Mutations in a minibinder against the phosphatase TM_1254

Our target was the phosphorylated carbohydrates phosphatase TM_1254 from Eubacteriales, taken as this sequence: MTTFLFDMDGTLFDTEKYYNRAWKQAISDSGYELPEEEVLKLRSLGRPFALEQFQRWFGPEVDYLAIREHRKELMKDFLSGQIPLKPAVPETLRFLKAQGYRLAVVTATGPEQAEHNLCTAGIRQYFDAVICATMVERGKPAPDVYAYACHTLGVTPEECYAVEDSPNGVRSAHDAGCRVIMIPDLTQPDKATGKLLYRKLDTFGALINMPVE

We started from this 63-residue minibinder: MSEEERRLRRILERLREIDRELFEMADEERKRDPGSERWRRLREMLRIVFMMIRMVMRMLEAL

The predicted pose of the binder on its target:
Amino acid sequence: MTTFLFDMDGTLFDTEKYYNRAWKQAISDSGYELPEEEVLKLRSLGRPFALEQFQRWFGPEVDYLAIREHRKELMKDFLSGQIPLKPAVPETLRFLKAQGYRLAVVTATGPEQAEHNLCTAGIRQYFDAVICATMVERGKPAPDVYAYACHTLGVTPEECYAVEDSPNGVRSAHDAGCRVIMIPDLTQPDKATGKLLYRKLDTFGALINMPVE
Amino acid sequence: MSEEERRLRRILERLREIDRELFEMADEERKRDPGSERWRRLREMLRIVFMMIRMVMRMLEAL
Repeated sequence: MTTFLFDMDGTLFDTEKYYNRAWKQAISDSGYELPEEEVLKLRSLGRPFALEQFQRWFGPEVDYLAIREHRKELMKDFLSGQIPLKPAVPETLRFLKAQGYRLAVVTATGPEQAEHNLCTAGIRQYFDAVICATMVERGKPAPDVYAYACHTLGVTPEECYAVEDSPNGVRSAHDAGCRVIMIPDLTQPDKATGKLLYRKLDTFGALINMPVE
Repeated sequence: MSEEERRLRRILERLREIDRELFEMADEERKRDPGSERWRRLREMLRIVFMMIRMVMRMLEAL
């Protein structure tokens, strides 16, 4: 094992709770309503699956892009210029890098925003690459972004641990051939998601117990 | 803020300073000679400091 591939929101950043709140508010402000468990399906859900999910909920006339832009503005307000980290993230990344692992980010966020957020949180320097869903045709849960990350780094998926917090991210990394480590954020894995895991950890800091070599 | 909380936060700050310094030393040694005994010892020191950081953070959460 040579490489760690990290999801960003909900894994490195303590931000998935704000995305969930922002989506609920943006959907409500647009005149729609969803149960809480349906909104959770949007976690890490990329192109084209996010649009398809909105059309399934609200019909083909839904203005998904307008709702998404409103969600983005709400995120700016909720974060107030801060990017909160999960506990012990910087120390864990330093430890893994000192062991000789390559570290990369694999995120649904666009490249400018991902770079900005990683710099703002003070952890950009630990990553050898930042792979964004805009660099591939299909986002999570399709394997495309993880396959592209492995190709970009010149590694096989079997050499990679992928660290994820959500079912869509777990499916994406698993189907690309990575060893998936889940660190649950908003919800624990269901049975189907659990079958895809190499390991479940309770905290980000527990990654120090991964084998060296 | 309690006296215990203030002391633990000060300890945490100092441990984080040590962690950053040990990381820089370990990263430099890895680039110089990744099989060296010095690299192995620096990595062990880094693991110990990180375990202390986690313990202090858990103590602060319990307050």

Nothing here was measured; the structures and the effects on binding are all computational predictions.

The first mutant, Arg43Val, was built from the starting design and was predicted to be by far the stronger binder. On the binder's second helix, arginine had touched target Ala98 and hydrogen-bonded to Gln99. Valine instead settled against target Phe95 and Ala98, while binder Arg30 gained contacts with target Lys97 and Gly100. A compact nonpolar group probably suited this patch. The mutant became the reference, meaning the best design so far, on which we build.

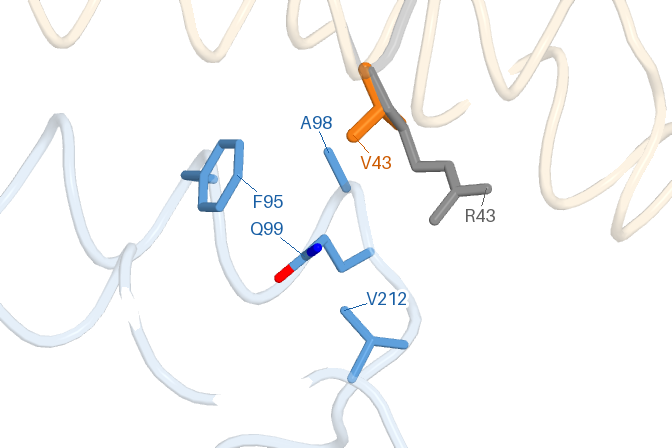
Arg43Val, with the old side chain gray, the new one orange, and target Phe95, Ala98, Gln99 and Val212 blue. In every panel, a dashed line is a polar contact in that particular model; some don't hold up in repeat predictions, and the text doesn't count them.

Asp19Asn with Ile53Phe is worth a look, because it greatly impaired predicted binding. Asp19, on the binder's first helix, had formed a salt bridge with target Arg94, while Ile53 had only grazed target Glu91. The mutant could not be placed reliably, so the lost charge, the added bulk or both may have been responsible.

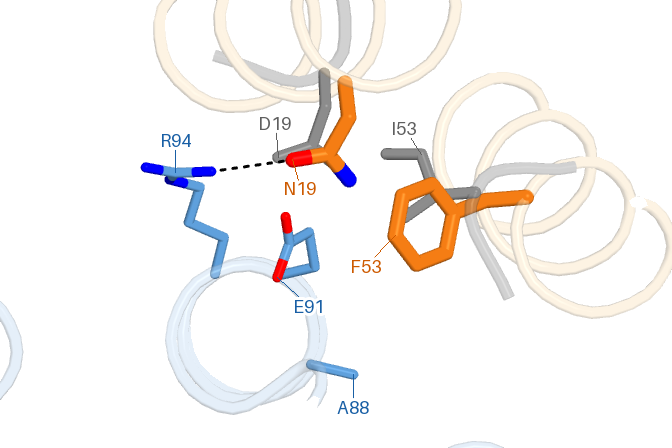
Asp19Asn and Ile53Phe beside target Ala88, Glu91 and Arg94.

Against the reference, Val43Trp with Arg47Tyr lost heavily on predicted affinity. Both original residues had leaned on target Phe95, and Arg47 had hydrogen-bonded to the backbone of target Ile208. No dependable complex emerged. Perhaps two large rings crowded the space around Phe95.

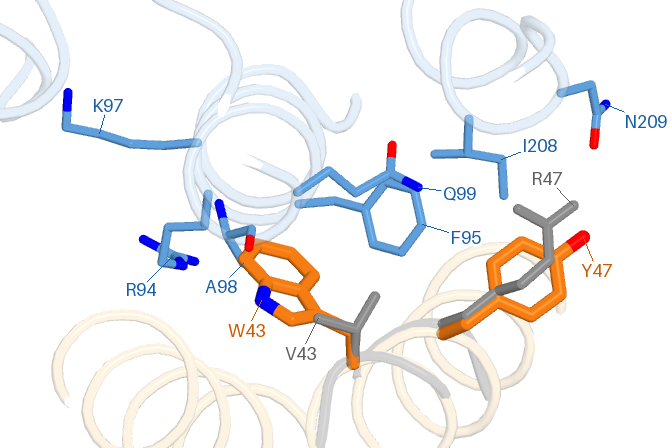
Val43Trp and Arg47Tyr laid onto the reference pose, near target Phe95, Ala98 and Ile208.

Arg47Trp alone was computed against the reference, and the outcome was strongly negative for binding. With the binder's position uncertain, we have no new contacts to inspect. Losing arginine's hydrogen bond to target Ile208 may have mattered in this background.

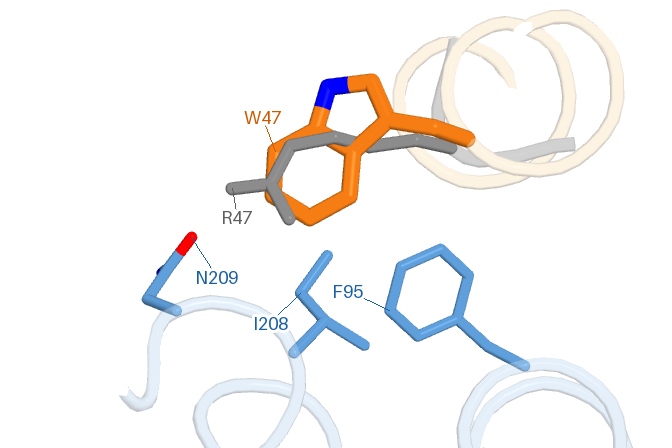
Arg47Trp beside target Phe95, Ile208 and Asn209.

For predicted binding, Arg47Trp together with Arg54Met was beneficial. Trp47 rested on target Phe95 without the bond to Ile208. Further along the second helix, Arg54 had hydrogen-bonded to target Thr203 and the Gly205 backbone, whereas methionine lay against target Ala88, which binder Phe50 ceased to touch. Compare the previous mutant: with tryptophan present, Arg54Met turned a large loss into a gain, perhaps by letting the helix settle differently. Both mutations entered the reference.

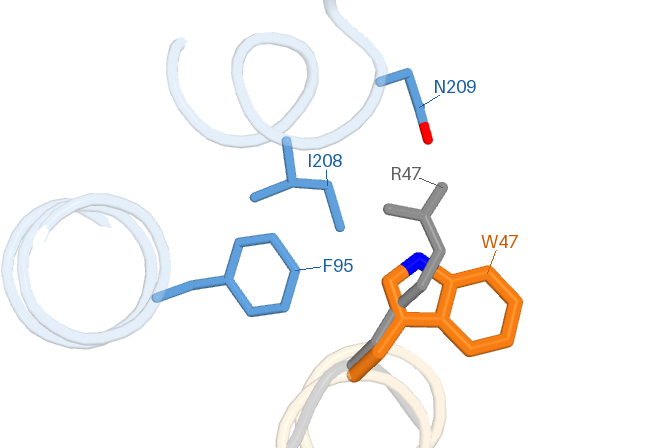
Arg47Trp in the double mutant, beside target Phe95, Ile208 and Asn209.

With Phe23Arg and Met57Ser, the modelled binder seemed to hold the target far less strongly than the reference did. Phe23, on the first helix, had nestled among target Arg94, Lys97 and Tyr126, while Met57 had brushed target Pro87 and Ala88. The mutant had no clear binding position. A positive charge between two basic residues is a plausible culprit, though it was not tested separately.

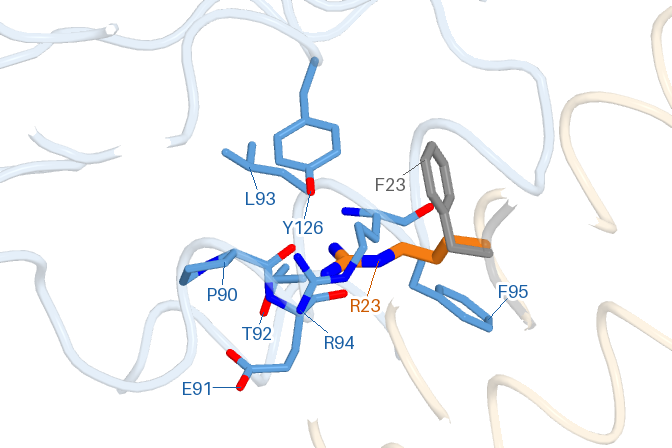
Phe23Arg superimposed on the reference pose, near target Arg94, Phe95 and Tyr126.

The mutant carrying Arg20Glu and Val43Glu was built from the reference and was predicted to be much the weaker binder. Arg20 had sat against the like-charged target Arg94, so an acid there might look attractive. But Val43 had touched target Phe95, where burying a charge would probably be costly. No reliable structure was available to check either idea.

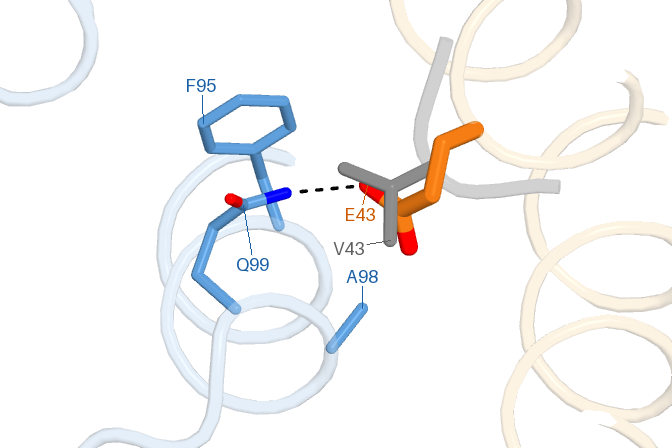
Val43Glu beside target Phe95, Ala98 and Gln99.

Ala26Ile with Asp27Ser deserves a look, because it impaired predicted binding. On the first helix, isoleucine made fuller contact with target Ala98 than alanine had, while serine gave up aspartate's faint contact with target Lys97. Binder Arg30 also lost its hydrogen bond to the Lys97 backbone, and binder Trp39 left target Gln99. Those losses apparently outweighed the added packing.

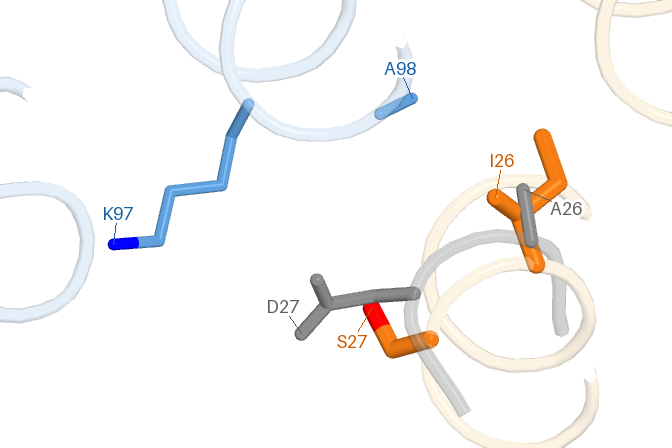
Ala26Ile and Asp27Ser beside target Lys97 and Ala98.

Against the reference, Arg16Ala with Arg30Ile lost by a wide margin on computed affinity. Arg16 had formed a salt bridge with target Glu91, and Arg30 had reached the target's Lys97 backbone and Gly100. Neither replacement side chain can make such polar bonds, which may explain why no convincing complex formed.

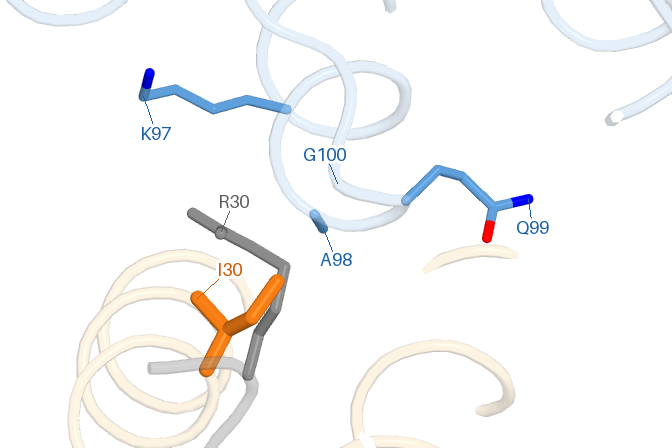
Arg30Ile beside target Lys97, Ala98, Gln99 and Gly100.

Arg20Ile with Met54Leu was computed against the reference, and the outcome was positive for binding. Isoleucine kept the contact with target Arg94 while removing a positive charge beside it. Leu54 only skimmed target Ala88, where methionine had rested, and binder Met57 now lay against that alanine. Relief of repulsion is a reasonable explanation, but we cannot divide the credit. Both mutations were carried into the reference.

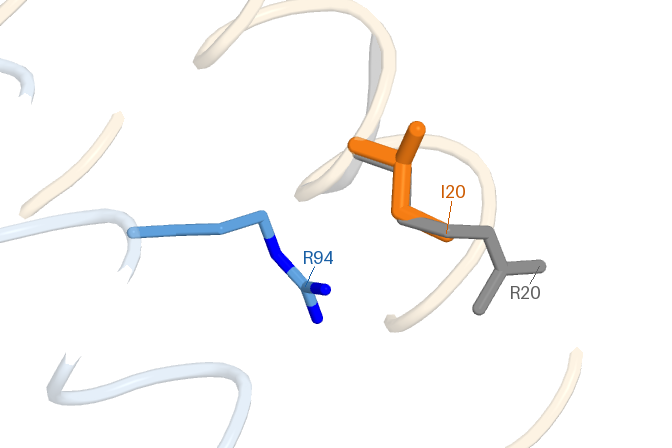
Arg20Ile beside target Arg94.

For predicted binding, Ile20Arg with Leu46Ala was very harmful. The first mutation restored the positive charge near target Arg94, and the second shortened a second-helix side chain that had covered part of target Phe95. The binder's placement became uncertain, and both repulsion and lost packing could have contributed.

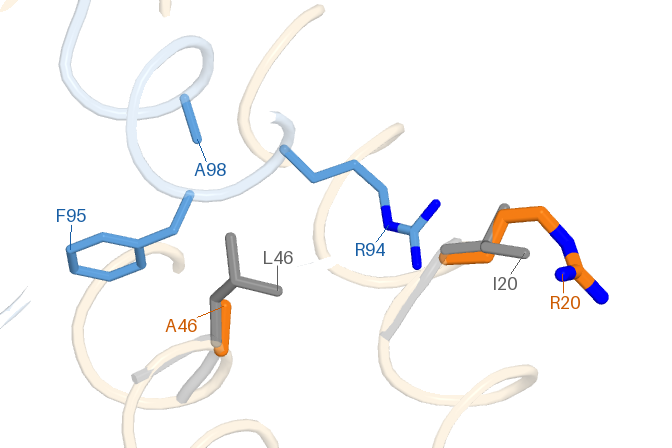
Ile20Arg and Leu46Ala laid onto the reference pose, near target Arg94, Phe95 and Ala98.

With Phe23Lys and Val43Tyr, modelled binding appeared far weaker than the reference's. Phe23 had touched target Arg94, Lys97, Ala98 and Tyr126, and Val43 had met target Phe95. The new contacts could not be trusted, but lysine probably faced repulsion, and tyrosine may have been too large for valine's place.

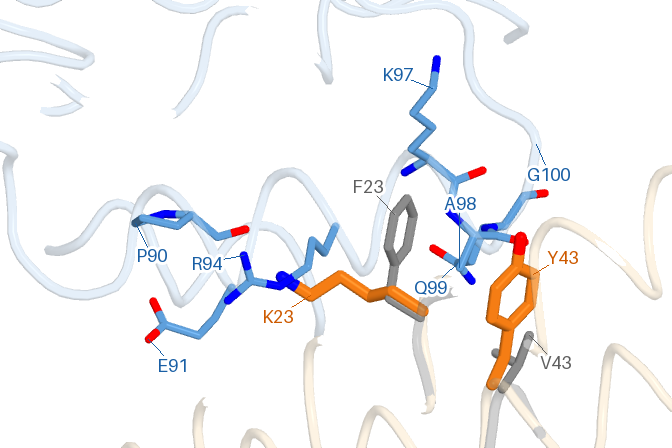
Phe23Lys and Val43Tyr superimposed on the reference pose, near target Arg94, Lys97, Ala98 and Gln99.

The mutant with Asp19Glu and Phe23Tyr was made from the reference and was predicted to be a far weaker binder. Glu19 kept the salt bridge to target Arg94 but also touched target Glu91, another acid. Tyr23 stayed on target Arg94 and Tyr126 but lost Lys97 and Ala98. Binder Ile20, Ile53 and Met57 lost contacts too, although Val43 gained target Ala98. Together, these conservative mutations apparently disturbed the fit of both helices.

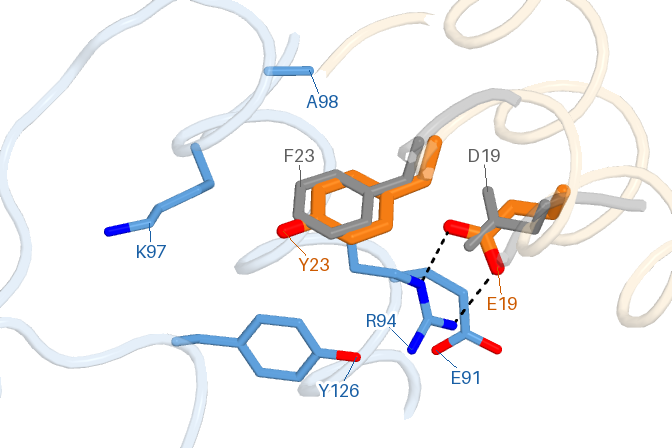
Asp19Glu and Phe23Tyr among target Glu91, Arg94, Lys97, Ala98 and Tyr126.

Leu46Thr merits attention, because it sharply reduced predicted binding. Leucine had lain against target Phe95, and the mutant found no well-defined position. As a lone mutation, this points directly to position 46, where the shorter, more polar threonine probably covered the aromatic ring poorly.

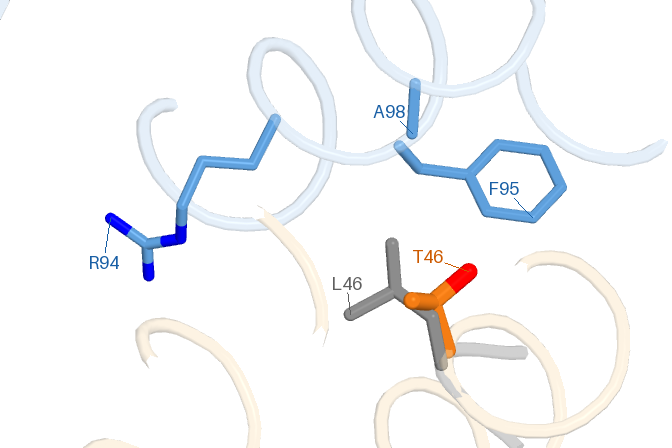
Leu46Thr beside target Arg94, Phe95 and Ala98.

Against the reference, Phe50Lys with Met51Gln lost badly on predicted affinity. On the second helix, Phe50 had sat among target Ala88, Glu91, Thr92 and Ile208. Lysine lost Ala88 but hydrogen-bonded to Thr92, and Gln51 bonded to target Asn209, which methionine had hardly reached. Binder Trp47 and Leu54 gained contacts, while Arg30 lost its backbone bond and Val43 left target Phe95. The new hydrogen bonds presumably could not repay the cost of replacing a ring with a charge.

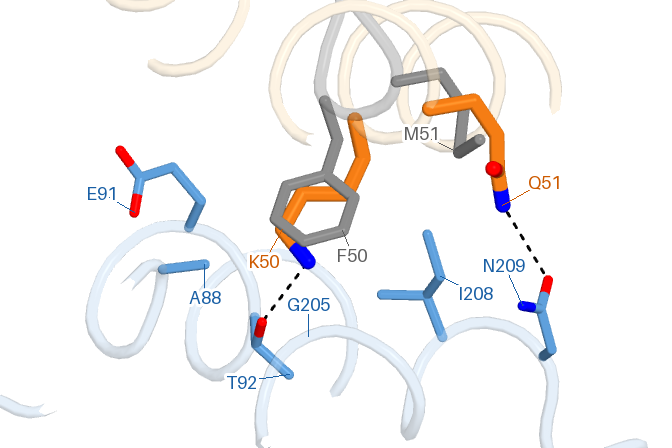
Phe50Lys and Met51Gln among target Ala88, Glu91, Thr92, Ile208 and Asn209.

Arg30Asn with Ile53Thr was computed against the reference, and the result was strongly negative for binding. Asparagine lost the hydrogen bond to the target's Lys97 backbone and scarcely reached Gly100. Threonine still touched target Glu91, as isoleucine had. The contacts therefore suggest that length at position 30 mattered, although a cost at 53 cannot be excluded.

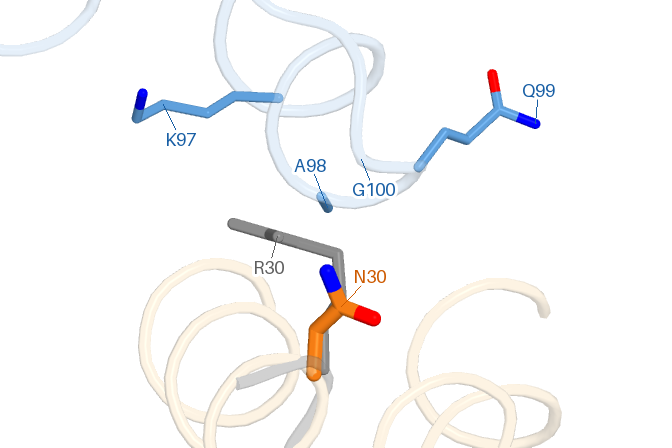
Arg30Asn beside target Lys97, Ala98, Gln99 and Gly100.

For predicted binding, Ile20Arg with Met57Asp was highly damaging. Ile20 had rested on target Arg94, and Met57 on Ala88 in a target loop. No reliable arrangement was found, possibly because both nonpolar side chains had become charged, one beside a like charge and the other beside a methyl group.

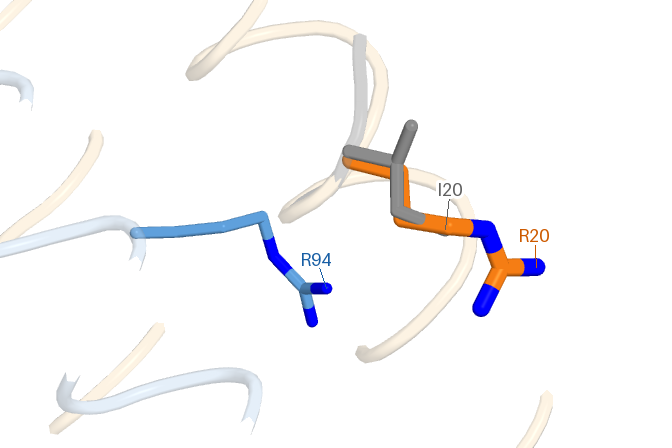
Ile20Arg beside target Arg94.

With Phe23Glu and Arg30Thr, the mutant seemed in the predictions to bind far less strongly than the reference. Glutamate might have complemented target Arg94 and Lys97, but it removed the ring that had fitted against them and Tyr126. Threonine probably fell short of the Lys97 backbone that arginine had reached. Without a credible complex, we cannot separate the two effects.

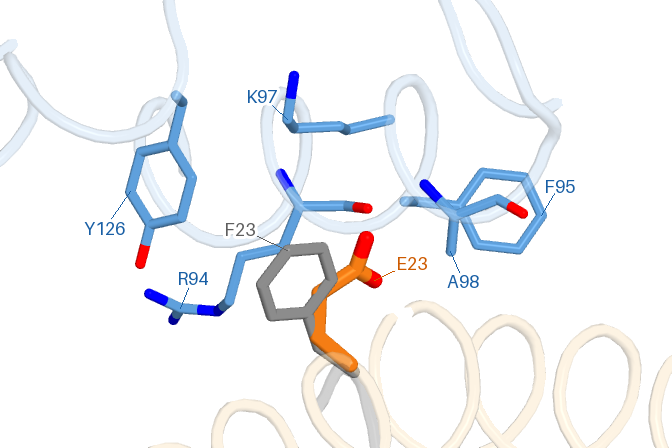
Phe23Glu laid onto the reference pose, near target Arg94, Lys97, Ala98 and Tyr126.

The best design overall carried Arg20Ile, Arg43Val, Arg47Trp and Arg54Leu relative to the start, and was predicted to bind far better than the start did. Here is its sequence: MSEEERRLRRILERLREIDIELFEMADEERKRDPGSERWRRLVEMLWIVFMMILMVMRMLEAL

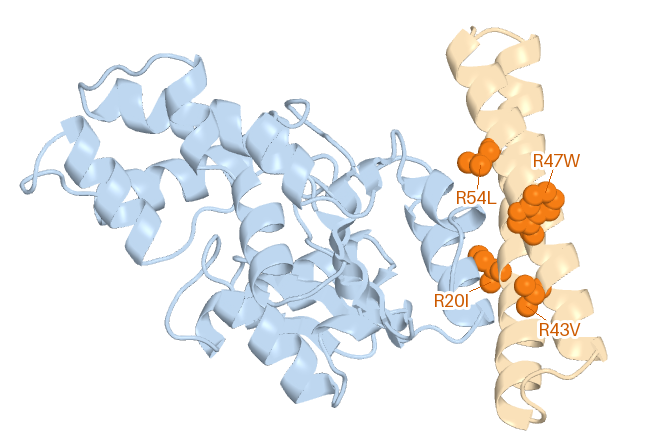
The whole final complex, with the target pale blue, the binder pale orange, and side chains that differ from the start as orange spheres.

So what does this target want? The predictions favor a nonpolar center, with binder Val43, Leu46 and Trp47 around target Phe95. Single mutations support a compact side chain at 43 and leucine over threonine at 46, whereas tryptophan at 47 succeeded only with methionine or leucine at 54. The predictions also favor phenylalanine at binder position 23, against target Arg94, Lys97, Ala98 and Tyr126, and at 50, against target Thr92 and Ile208, though that evidence comes from paired mutations.

Around this center, the favored design pairs binder Arg16 with target Glu91 and binder Asp19 with target Arg94. Binder Arg30 and Trp39 hydrogen-bond to the target backbone at Lys97 and Ala98, and binder Ile20, Ile53 and Met57 add nonpolar contact. With the same caution about paired mutations, the predictions argue against charge at 23, 43 or 50, large rings at 43, shorter side chains at 30 or 46, and a positive charge facing target Arg94.